# Designing an antibody against a clostridial DUF3502 protein

The target was a DUF3502 domain-containing protein from Clostridia.

Target sequence: MSIGCIPQKDLGFSFDMTPVQTEYAQMQAVEQEYFNPITNGLVEYDEAIDEALKKLDEAGIDCFLEEYQKQFNAFYESKNK

Starting antibody Fv, numbered sequentially along each chain: VH: QVQLVQSGAEVKKPGSSVKVSCKASGGSISRNAVSWVRQAPGQGLEWMGWIIRYYGSINYAQKFQGRVIITADESSNTAYMELNSLKSEDTAVYYCAKAGDNGSGSSRYTYFWEFDIWGQGTMVTVSS VL: DIVLTQTPLSLPVSLGDQASISCRSSQSLLPFSGFVLRHWYLQKPGQSPKLLIYKASNRASGVPDRFSGSGSGTDFTLKISRVEAEDLGVYFCSQTDIFGLVTFGAGTKLELK

Computed backbone of the complex, before any changes:
């Protein structure tokens, strides 16, 4: 069972993207091509968001988030020993 | 149609713990995120965390990390929230809420899901 | 931390009025801050919150078409074309990000003048 903690403020955690470099790069491209136009008001949110989410799934968001939570949990446990 | 029924109201002393249950009927919630959200009297909504039992994924809001334990029992179709080291400011109505069945997703995380079904709420009063 | 700022906090209306409620999100310090989804909930007096609008503009099942949602960038808006008595209550905007962080606005109380 995978347990995560979602940071809402800076705890000094530094994510190492090396294990997910491919997914990280693909997600950056998806953000630039599909999400930034939405957030910059260049396209309508409700017209663009479903395709953007499909591209995010294809970019490997599950792999990225699994690694992010793994590293954060290890960091959190080390801080509370 | 899925329904969420929560355990009854509780009165607790500071320093103790509370465990609230959220039983689903009318369908399995194993593949859905189940969130816990609280509302102090006269206040807004505060997200505490969620669990997706099928994927074994649990996430807590940072404010509650270390004090909250969210679990789910697939065989009883029930989610639980336990809050430890209670203080008077923990007096609130505690809701469970189920994420909708949205999208194409193979995603194990509920980063875009809305909460389409809510429990009736459980009042927890912490007083000395 | 993400903060959702709702305006107004209180919206007195007469039945039949148009109503508009705004929500603005702060910027996240986490990577991929553009990956967000936004929703609206209505909590009537003495009831649990209920989903009203998801993904900024999609009406939940059973929600009348007098409710509409829109959004662009950090701003999103809920409009009610003609307020009815059953619409009174507190409206909460909400946002979920890529990390599964769920945030709620402080609420807007829609009430009779």
């Amino acid at each position: 069972m995978s347990i995560g903690c979602i940071p809402q403020k800076d705890l000094g955690f530094s994510f190492d993207m090396t294990p997910v470099q491919t997914e990280y790069a693909q997600m950056q491209a998806v953000e630039q091509e599909y999400f930034n136009p939405i957030t910059n008001g260049l396209v309508e949110y409700d017209e663009a968001i479903d395709e953007a989410l499909k591209k995010l799934d294809e970019a490997g968001i599950d792999c990225f988030l699994e690694e992010y939570q793994k590293q954060f949990n290890a960091f959190y446990e080390s801080k509370n020993k | 149609q899925v329904q969420l029924v929560q355990s009854g109201a509780e009165v607790k002393k500071p320093g103790s713990s509370v465990k609230v249950s959220c039983k689903a009927s009318g369908g399995s919630i194993s593949r859905n995120a189940v969130s816990w959200v609280r509302q102090a009297p006269g206040q807004g909504l505060e997200w505490m965390g969620w669990i997706i039992r099928y994927y074994g994924s649990i996430n807590y809001a940072q404010k509650f990390q270390g004090r909250v334990i969210i679990t789910a029992d697939e065989s009883s179709n029930t989610a639980y929230m336990e809050l430890n080291s209670l203080k008077s400011e923990d007096t609130a109505v505690y809701y469970c809420a189920k994420a909708g069945d949205n999208g194409s997703g193979s995603s194990r995380y509920t980063y875009f899901w809305e909460f389409d079904i809510w429990g009736q709420g459980t009042m927890v009063t912490v007083s000395s | 931390d993400i903060v959702l700022t709702q305006t107004p906090l209180s919206l007195p209306v007469s039945l039949g009025d148009q109503a508009s409620i705004s929500c603005r999100s702060s910027q996240s310090l986490l990577p991929f801050s553009g990956f967000v989804l936004r929703h609206w909930y209505l909590q009537k007096p003495g009831q649990s919150p209920k989903l009203l609008i998801y993904k900024a503009s999609n009406r939940a099942s059973g929600v009348p078409d007098r409710f509409s949602g829109s959004g662009s960038g950090t701003d999103f808006t809920l409009k009610i074309s003609r307020v009815e008595a059953e619409d009174l209550g507190v409206y909460f905007c909400s946002q979920t990000d890529i990390f599964g962080l769920v945030t709620f606005g402080a609420g807007t109380k829609l009430e009779l003048k």

Every structure and every change in binding described here came from computation, not from experiment.

## 1. Light-chain p.Phe35His

We began with light-chain p.Phe35His in CDR-L1, which was predicted to destabilize the complex. The phenylalanine had rested against target Met27, Glu31, Phe35 and Leu56, whereas histidine only grazed target Thr39. The pose shifted, and although CDR-H3 picked up contacts, light-chain Phe32 and Gly34 lost some of theirs. A polar ring probably suited this largely hydrophobic patch poorly. The starting design remained the running best.

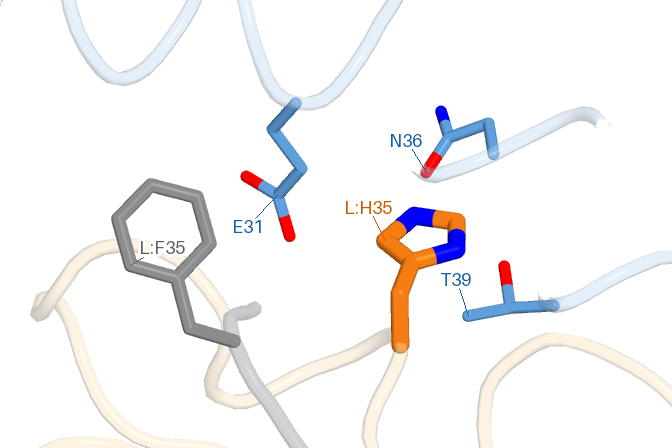
Light-chain p.Phe35His near target Glu31, Asn36 and Thr39, with the old binder laid onto the new pose, the old side chain gray, the new one orange and target residues blue. Here and below, any dashes link polar atoms that lie close in one sampled model; a bond that most other predictions lack is treated as absent in the text.

## 2. Light-chain p.Phe99Ile

With light-chain p.Phe99Ile in CDR-L3, the antibody was less likely to bind, by the model. Phenylalanine had packed against target Ile6, Phe64 and Tyr68; isoleucine met Leu65 instead, and the pose moved. Both side chains are hydrophobic, so what was missing may have been the reach and flat face of a ring among the target's aromatics. We kept Phe99.

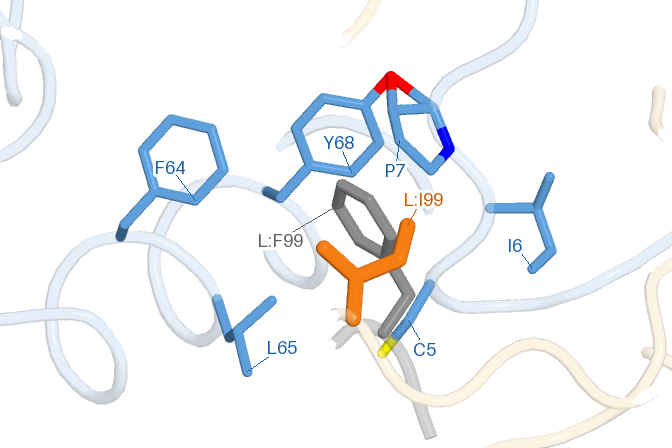
Light-chain p.Phe99Ile with target Ile6, Phe64, Leu65 and Tyr68 among the residues drawn.

## 3. Light-chain p.Gly34Gln

Back in CDR-L1, light-chain p.Gly34Gln left predicted stability about where it was. Glutamine preserved the glycine's backbone hydrogen bond to target Glu31, packed against Glu31 and Thr39, and hydrogen-bonded to Thr39. Why did that not help? Perhaps the cost of immobilizing and dehydrating a flexible polar side chain offset the new contacts. Glycine stayed.

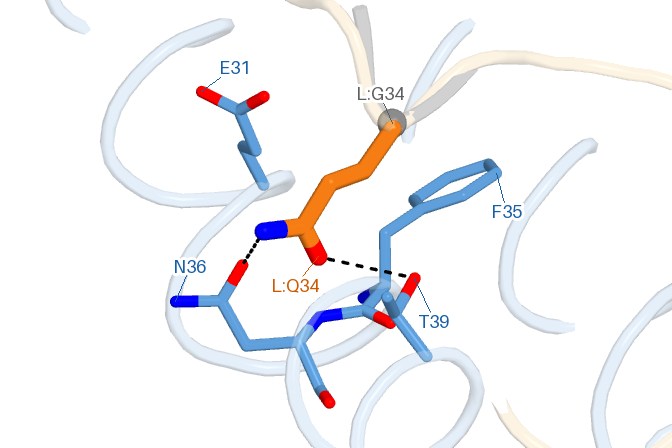
Light-chain p.Gly34Gln beside target Glu31, Phe35, Asn36 and Thr39.

## 4. Light-chain p.Phe35Leu

Light-chain p.Phe35Leu was predicted to stabilize the complex. Leucine gave up target Met27 but held on to Glu31, Phe35 and Leu56, while light-chain Phe99 gained a contact with target Pro7. Set beside the histidine result, this suggested that the site wanted a nonpolar side chain and accommodated a smaller, aliphatic one more comfortably than a ring. This design became the running best.

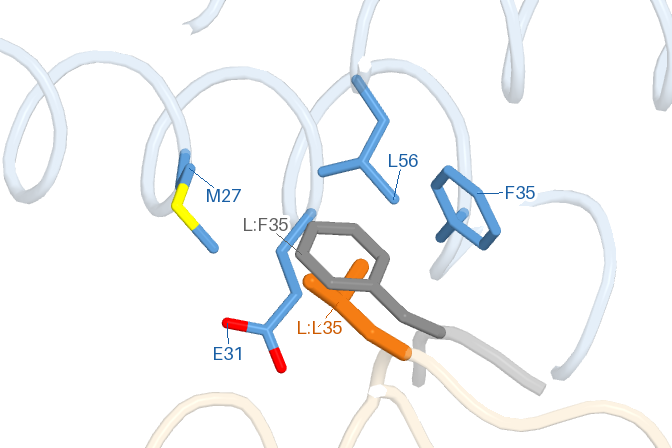
Light-chain p.Phe35Leu among target Met27, Glu31, Phe35 and Leu56.

## 5. Light-chain p.Leu101Ile

The model found the antibody about as likely to bind after light-chain p.Leu101Ile in CDR-L3. Leucine had leaned on target Ile6, and isoleucine leaned on the adjacent Pro7. Trading one hydrophobic contact for another on the target's N-terminal loop seemed an even exchange, and we retained Leu101.

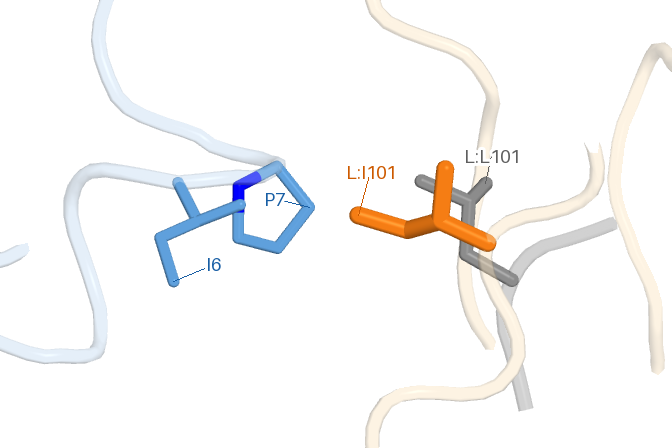
Light-chain p.Leu101Ile next to target Ile6 and Pro7.

## 6. Heavy-chain p.Arg53Leu

Turning to CDR-H2, heavy-chain p.Arg53Leu made no appreciable difference to predicted stability. Arginine had only brushed target Met1, and leucine found no lasting partner. Removing a charge can matter greatly, but this one apparently had little to do at the interface. The running best was unchanged.

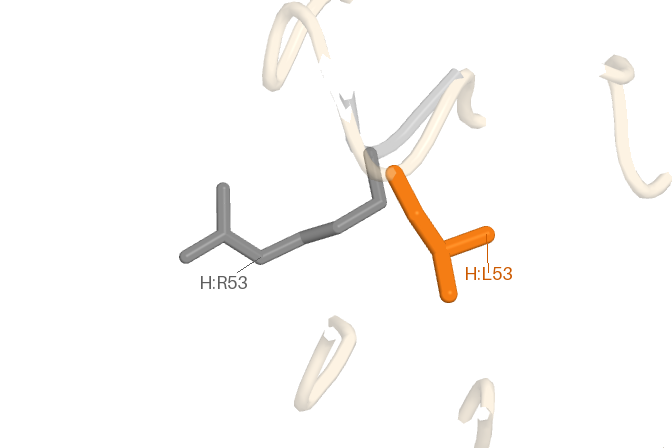
Heavy-chain p.Arg53Leu, with the old binder laid onto the new pose and no target residue close enough to draw.

## 7. Heavy-chain p.Ile58Thr

Heavy-chain p.Ile58Thr, also in CDR-H2, neither stabilized nor destabilized the modelled complex to any clear degree. Isoleucine had packed against target Met1 and Ile3, with its backbone hydrogen-bonded to the backbones of Ser2 and Gly4. Threonine lost all of this and merely skimmed target Gln69. The target's N-terminus may have been too mobile for those contacts to be worth much. We kept Ile58.

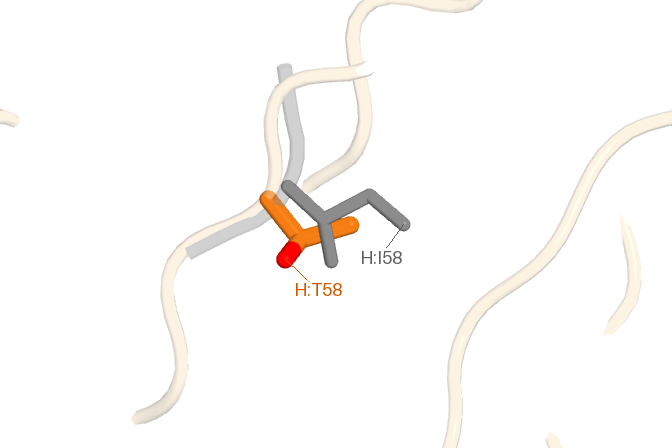
Heavy-chain p.Ile58Thr, with the old binder laid onto the new pose and no target residue within drawing range.

## 8. Light-chain p.Leu29Pro and p.Asn58Arg

Light-chain p.Leu29Pro in CDR-L1 and light-chain p.Asn58Arg in CDR-L2 together made the antibody more likely to bind, by the model. Neither original residue had a persistent contact with the target. Now the proline packed against target Asp10 and the arginine formed salt bridges with target Asp46 and Asp50, although light-chain Phe99 let go of target Pro7.

A long, positive side chain is a natural partner for aspartates one helical turn apart, and proline may have stiffened its loop. Because the substitutions arrived together, we could not credit either alone. Both entered the running best.

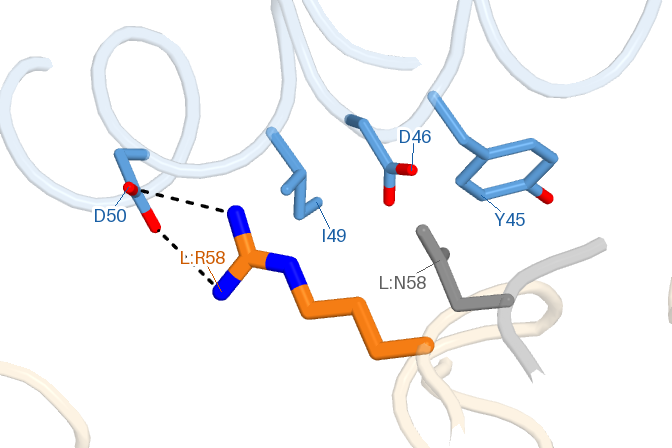
Light-chain p.Asn58Arg with target Tyr45, Asp46, Ile49 and Asp50.

## 9. Light-chain p.Ser33Leu

A large destabilization was predicted for light-chain p.Ser33Leu in CDR-L1. Serine had made only a glancing contact with target Glu31, and leucine made no stable one, so the contacts did not account for the size of the effect. Position 33 lay between light-chain Phe32 and Gly34, and a bulky hydrophobic group might have disturbed how the loop presented them. Serine stayed.

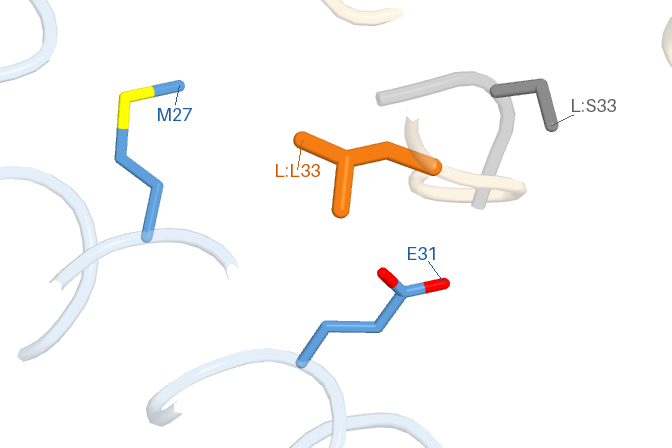
Light-chain p.Ser33Leu near target Met27 and Glu31.

## 10. Light-chain p.Leu35Ile

After light-chain p.Leu35Ile, the antibody was no more or less likely to bind, by the model. Isoleucine packed against the same target residues as leucine: Glu31, Phe35 and Leu56. Elsewhere, light-chain contacts appeared as heavy-chain contacts with the target's N-terminal loop disappeared. The site seemed to accept a medium aliphatic side chain with either branching pattern, and we carried on with leucine.

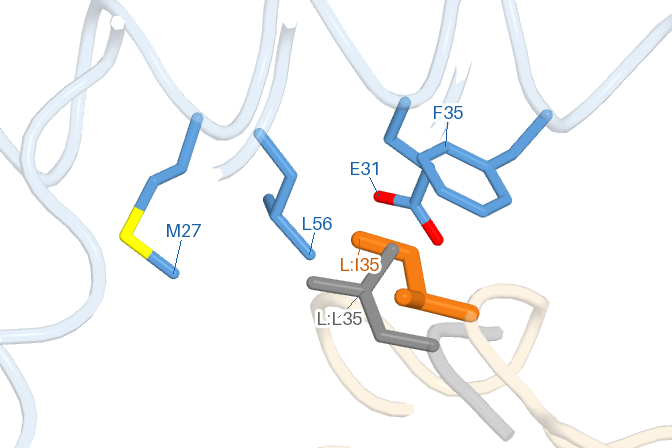
Light-chain p.Leu35Ile among target Met27, Glu31, Phe35 and Leu56.

## 11. Light-chain p.Gly100Val

Light-chain p.Gly100Val in CDR-L3 left the antibody far less likely to bind, by the model. Glycine had just reached target Ile6, while valine had no consistent contact. The heavy chain also lost contacts with target Ser2, Ile3 and Ile6, but similar losses had been tolerated before. More plausibly, the loop needed glycine's small size or backbone freedom beside light-chain Phe99. We kept Gly100.

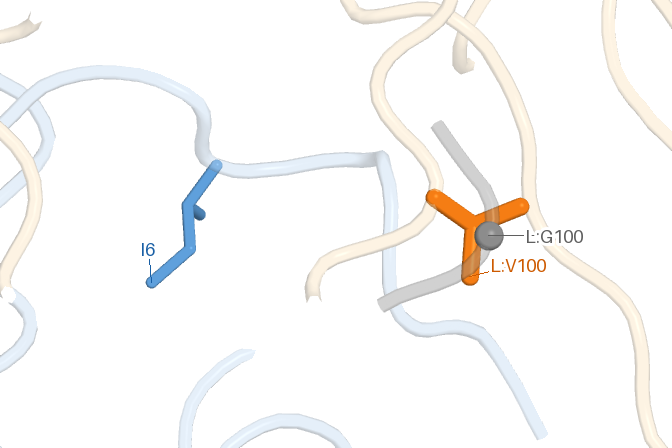
Light-chain p.Gly100Val close to target Ile6.

## 12. Light-chain p.Ser33Ile

In CDR-L1, light-chain p.Ser33Ile was predicted to destabilize the complex severely. Like serine, isoleucine scarcely met target Glu31, yet the pose shifted and heavy-chain contacts with target Ser2 and Ile6 fell away. With leucine and isoleucine both faring so poorly, we inferred that this position needed something small or polar, though these substitutions could not tell us which. The running best stood.

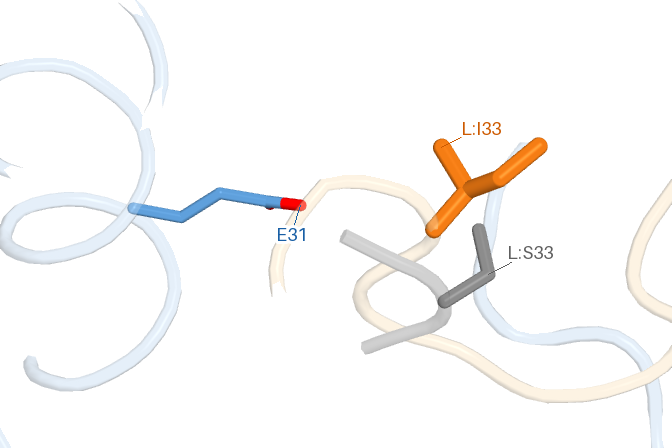
Light-chain p.Ser33Ile near target Glu31.

## 13. Heavy-chain p.Ser57Arg

Predicted stability hardly moved with heavy-chain p.Ser57Arg in CDR-H2. Old and new residues alike made only marginal contact with target Ser2. Unlike the arginine at light-chain position 58, this one found no acidic partner, which may be why its charge brought nothing. We left Ser57 in place.

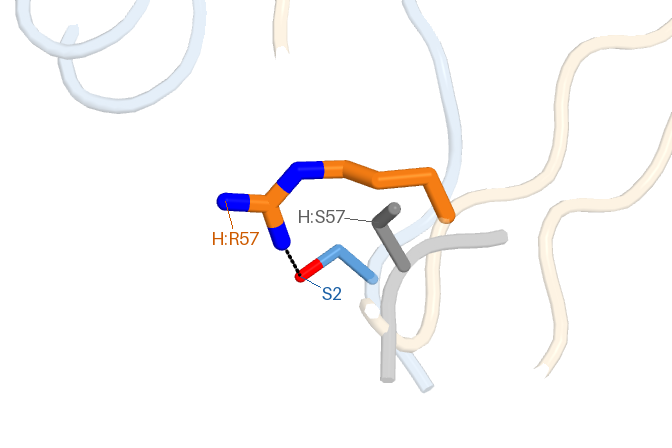
Heavy-chain p.Ser57Arg beside target Ser2.

## 14. Light-chain p.Phe99Tyr

By the model, light-chain p.Phe99Tyr in CDR-L3 was about as likely to bind as the running best. There, phenylalanine packed against target Phe64, Leu65 and Tyr68. Tyrosine kept these partners and added Ile6, while the heavy chain lost contacts with target Ser2 and Ile6. Recalling the isoleucine of step 2, we concluded that the ring probably mattered and a hydroxyl was simply tolerated. Phenylalanine remained.

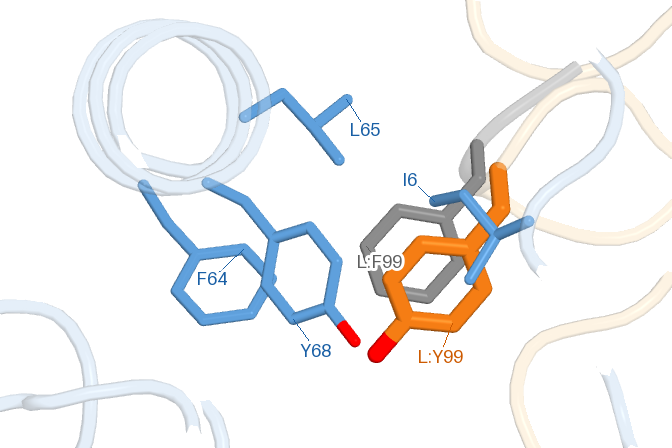
Light-chain p.Phe99Tyr with target Ile6, Phe64, Leu65 and Tyr68.

## 15. Light-chain p.Pro31Gly

The complex was predicted to be less stable with light-chain p.Pro31Gly in CDR-L1. Proline had lain against target Tyr68, and glycine offered nothing in its place. A new backbone hydrogen bond from light-chain Ser33 to target Glu31 did not make up the difference. The substitution removed a nonpolar ring and presumably loosened the loop, and either could have contributed. We kept Pro31.

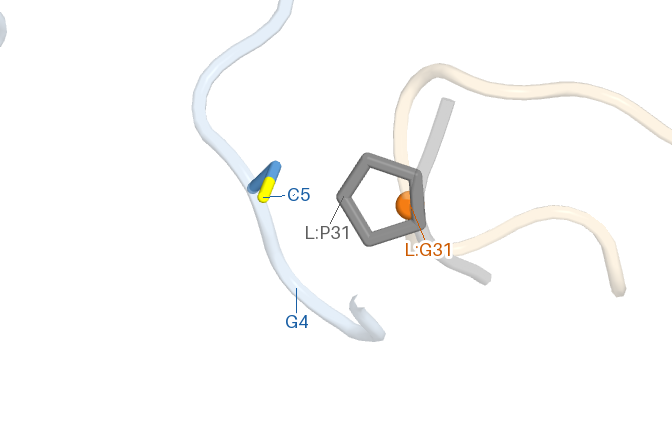
Light-chain p.Pro31Gly near target Gly4 and Cys5, with the old binder laid onto the new pose.

## 16. Heavy-chain p.Trp113Pro

With heavy-chain p.Trp113Pro in CDR-H3, the model judged the antibody more likely to bind. Neither tryptophan nor proline held a contact with the target, but the neighbors changed. Heavy-chain Tyr109 gained packing against target Glu66, and heavy-chain Tyr111 packed against target Ile61 and hydrogen-bonded to Asp62, while heavy-chain Trp47 lost target Ile6. Proline may have favored a loop shape that brought the tyrosines onto the helix. This design became the running best.

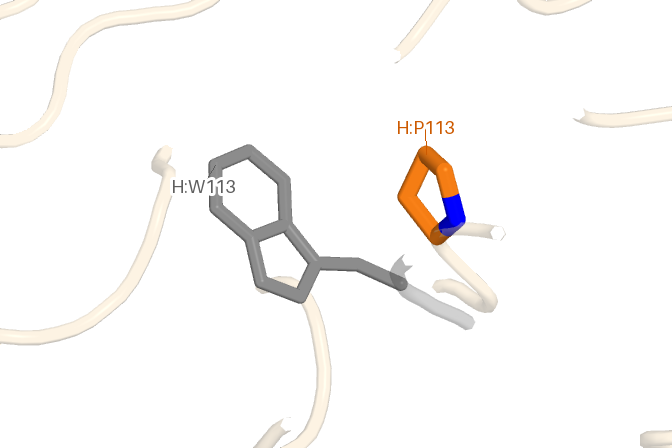
Heavy-chain p.Trp113Pro, with no target residue near enough to be shown.

## What the predictions favored

The overall best design carried light-chain p.Leu29Pro, p.Phe35Leu and p.Asn58Arg together with heavy-chain p.Trp113Pro. It was far more likely to bind than the starting design, by the model, and its interface was predicted with confidence.

Final sequence: VH: QVQLVQSGAEVKKPGSSVKVSCKASGGSISRNAVSWVRQAPGQGLEWMGWIIRYYGSINYAQKFQGRVIITADESSNTAYMELNSLKSEDTAVYYCAKAGDNGSGSSRYTYFPEFDIWGQGTMVTVSS VL: DIVLTQTPLSLPVSLGDQASISCRSSQSPLPFSGLVLRHWYLQKPGQSPKLLIYKASRRASGVPDRFSGSGSGTDFTLKISRVEAEDLGVYFCSQTDIFGLVTFGAGTKLELK

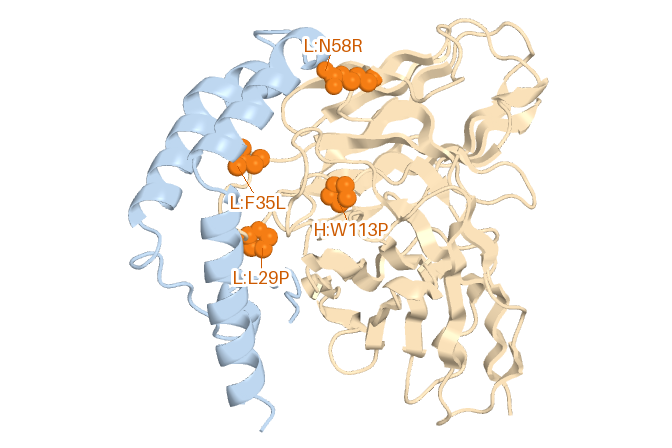
The whole final complex, with the target pale blue, the binder pale orange and the side chains that differ from the start as orange spheres.

So what did this target want? The predictions favored nonpolar packing across its helices: leucine or isoleucine at light-chain position 35 against target Glu31, Phe35 and Leu56, an aromatic ring at light-chain 99 against target Phe64, Leu65 and Tyr68, and proline at light-chain 31 against target Tyr68. Light-chain Phe32 covered target Tyr24, Met27, Gln28 and Phe64, and heavy-chain Phe112 covered target Phe35, Leu53 and Leu56, although neither was varied.

The favored design also met the target's acidic residues. Light-chain Arg58, tested only together with light-chain Pro29, paired with target Asp46 and Asp50. In CDR-H3, Ser104 hydrogen-bonded to target Asp57, and Ser107 and Tyr111 to target Asp62, with Pro113 apparently helping through loop shape.

The predictions argued most strongly against bulky hydrophobic replacements for light-chain Ser33 and valine in place of light-chain Gly100, even though the original residues hardly touched the target. They also disfavored histidine at light-chain 35, isoleucine at light-chain 99 and glycine at light-chain 31. The CDR-H2 substitutions near the target's N-terminus made little difference, so the model pointed to helix packing and the loops that supported it as the features to protect.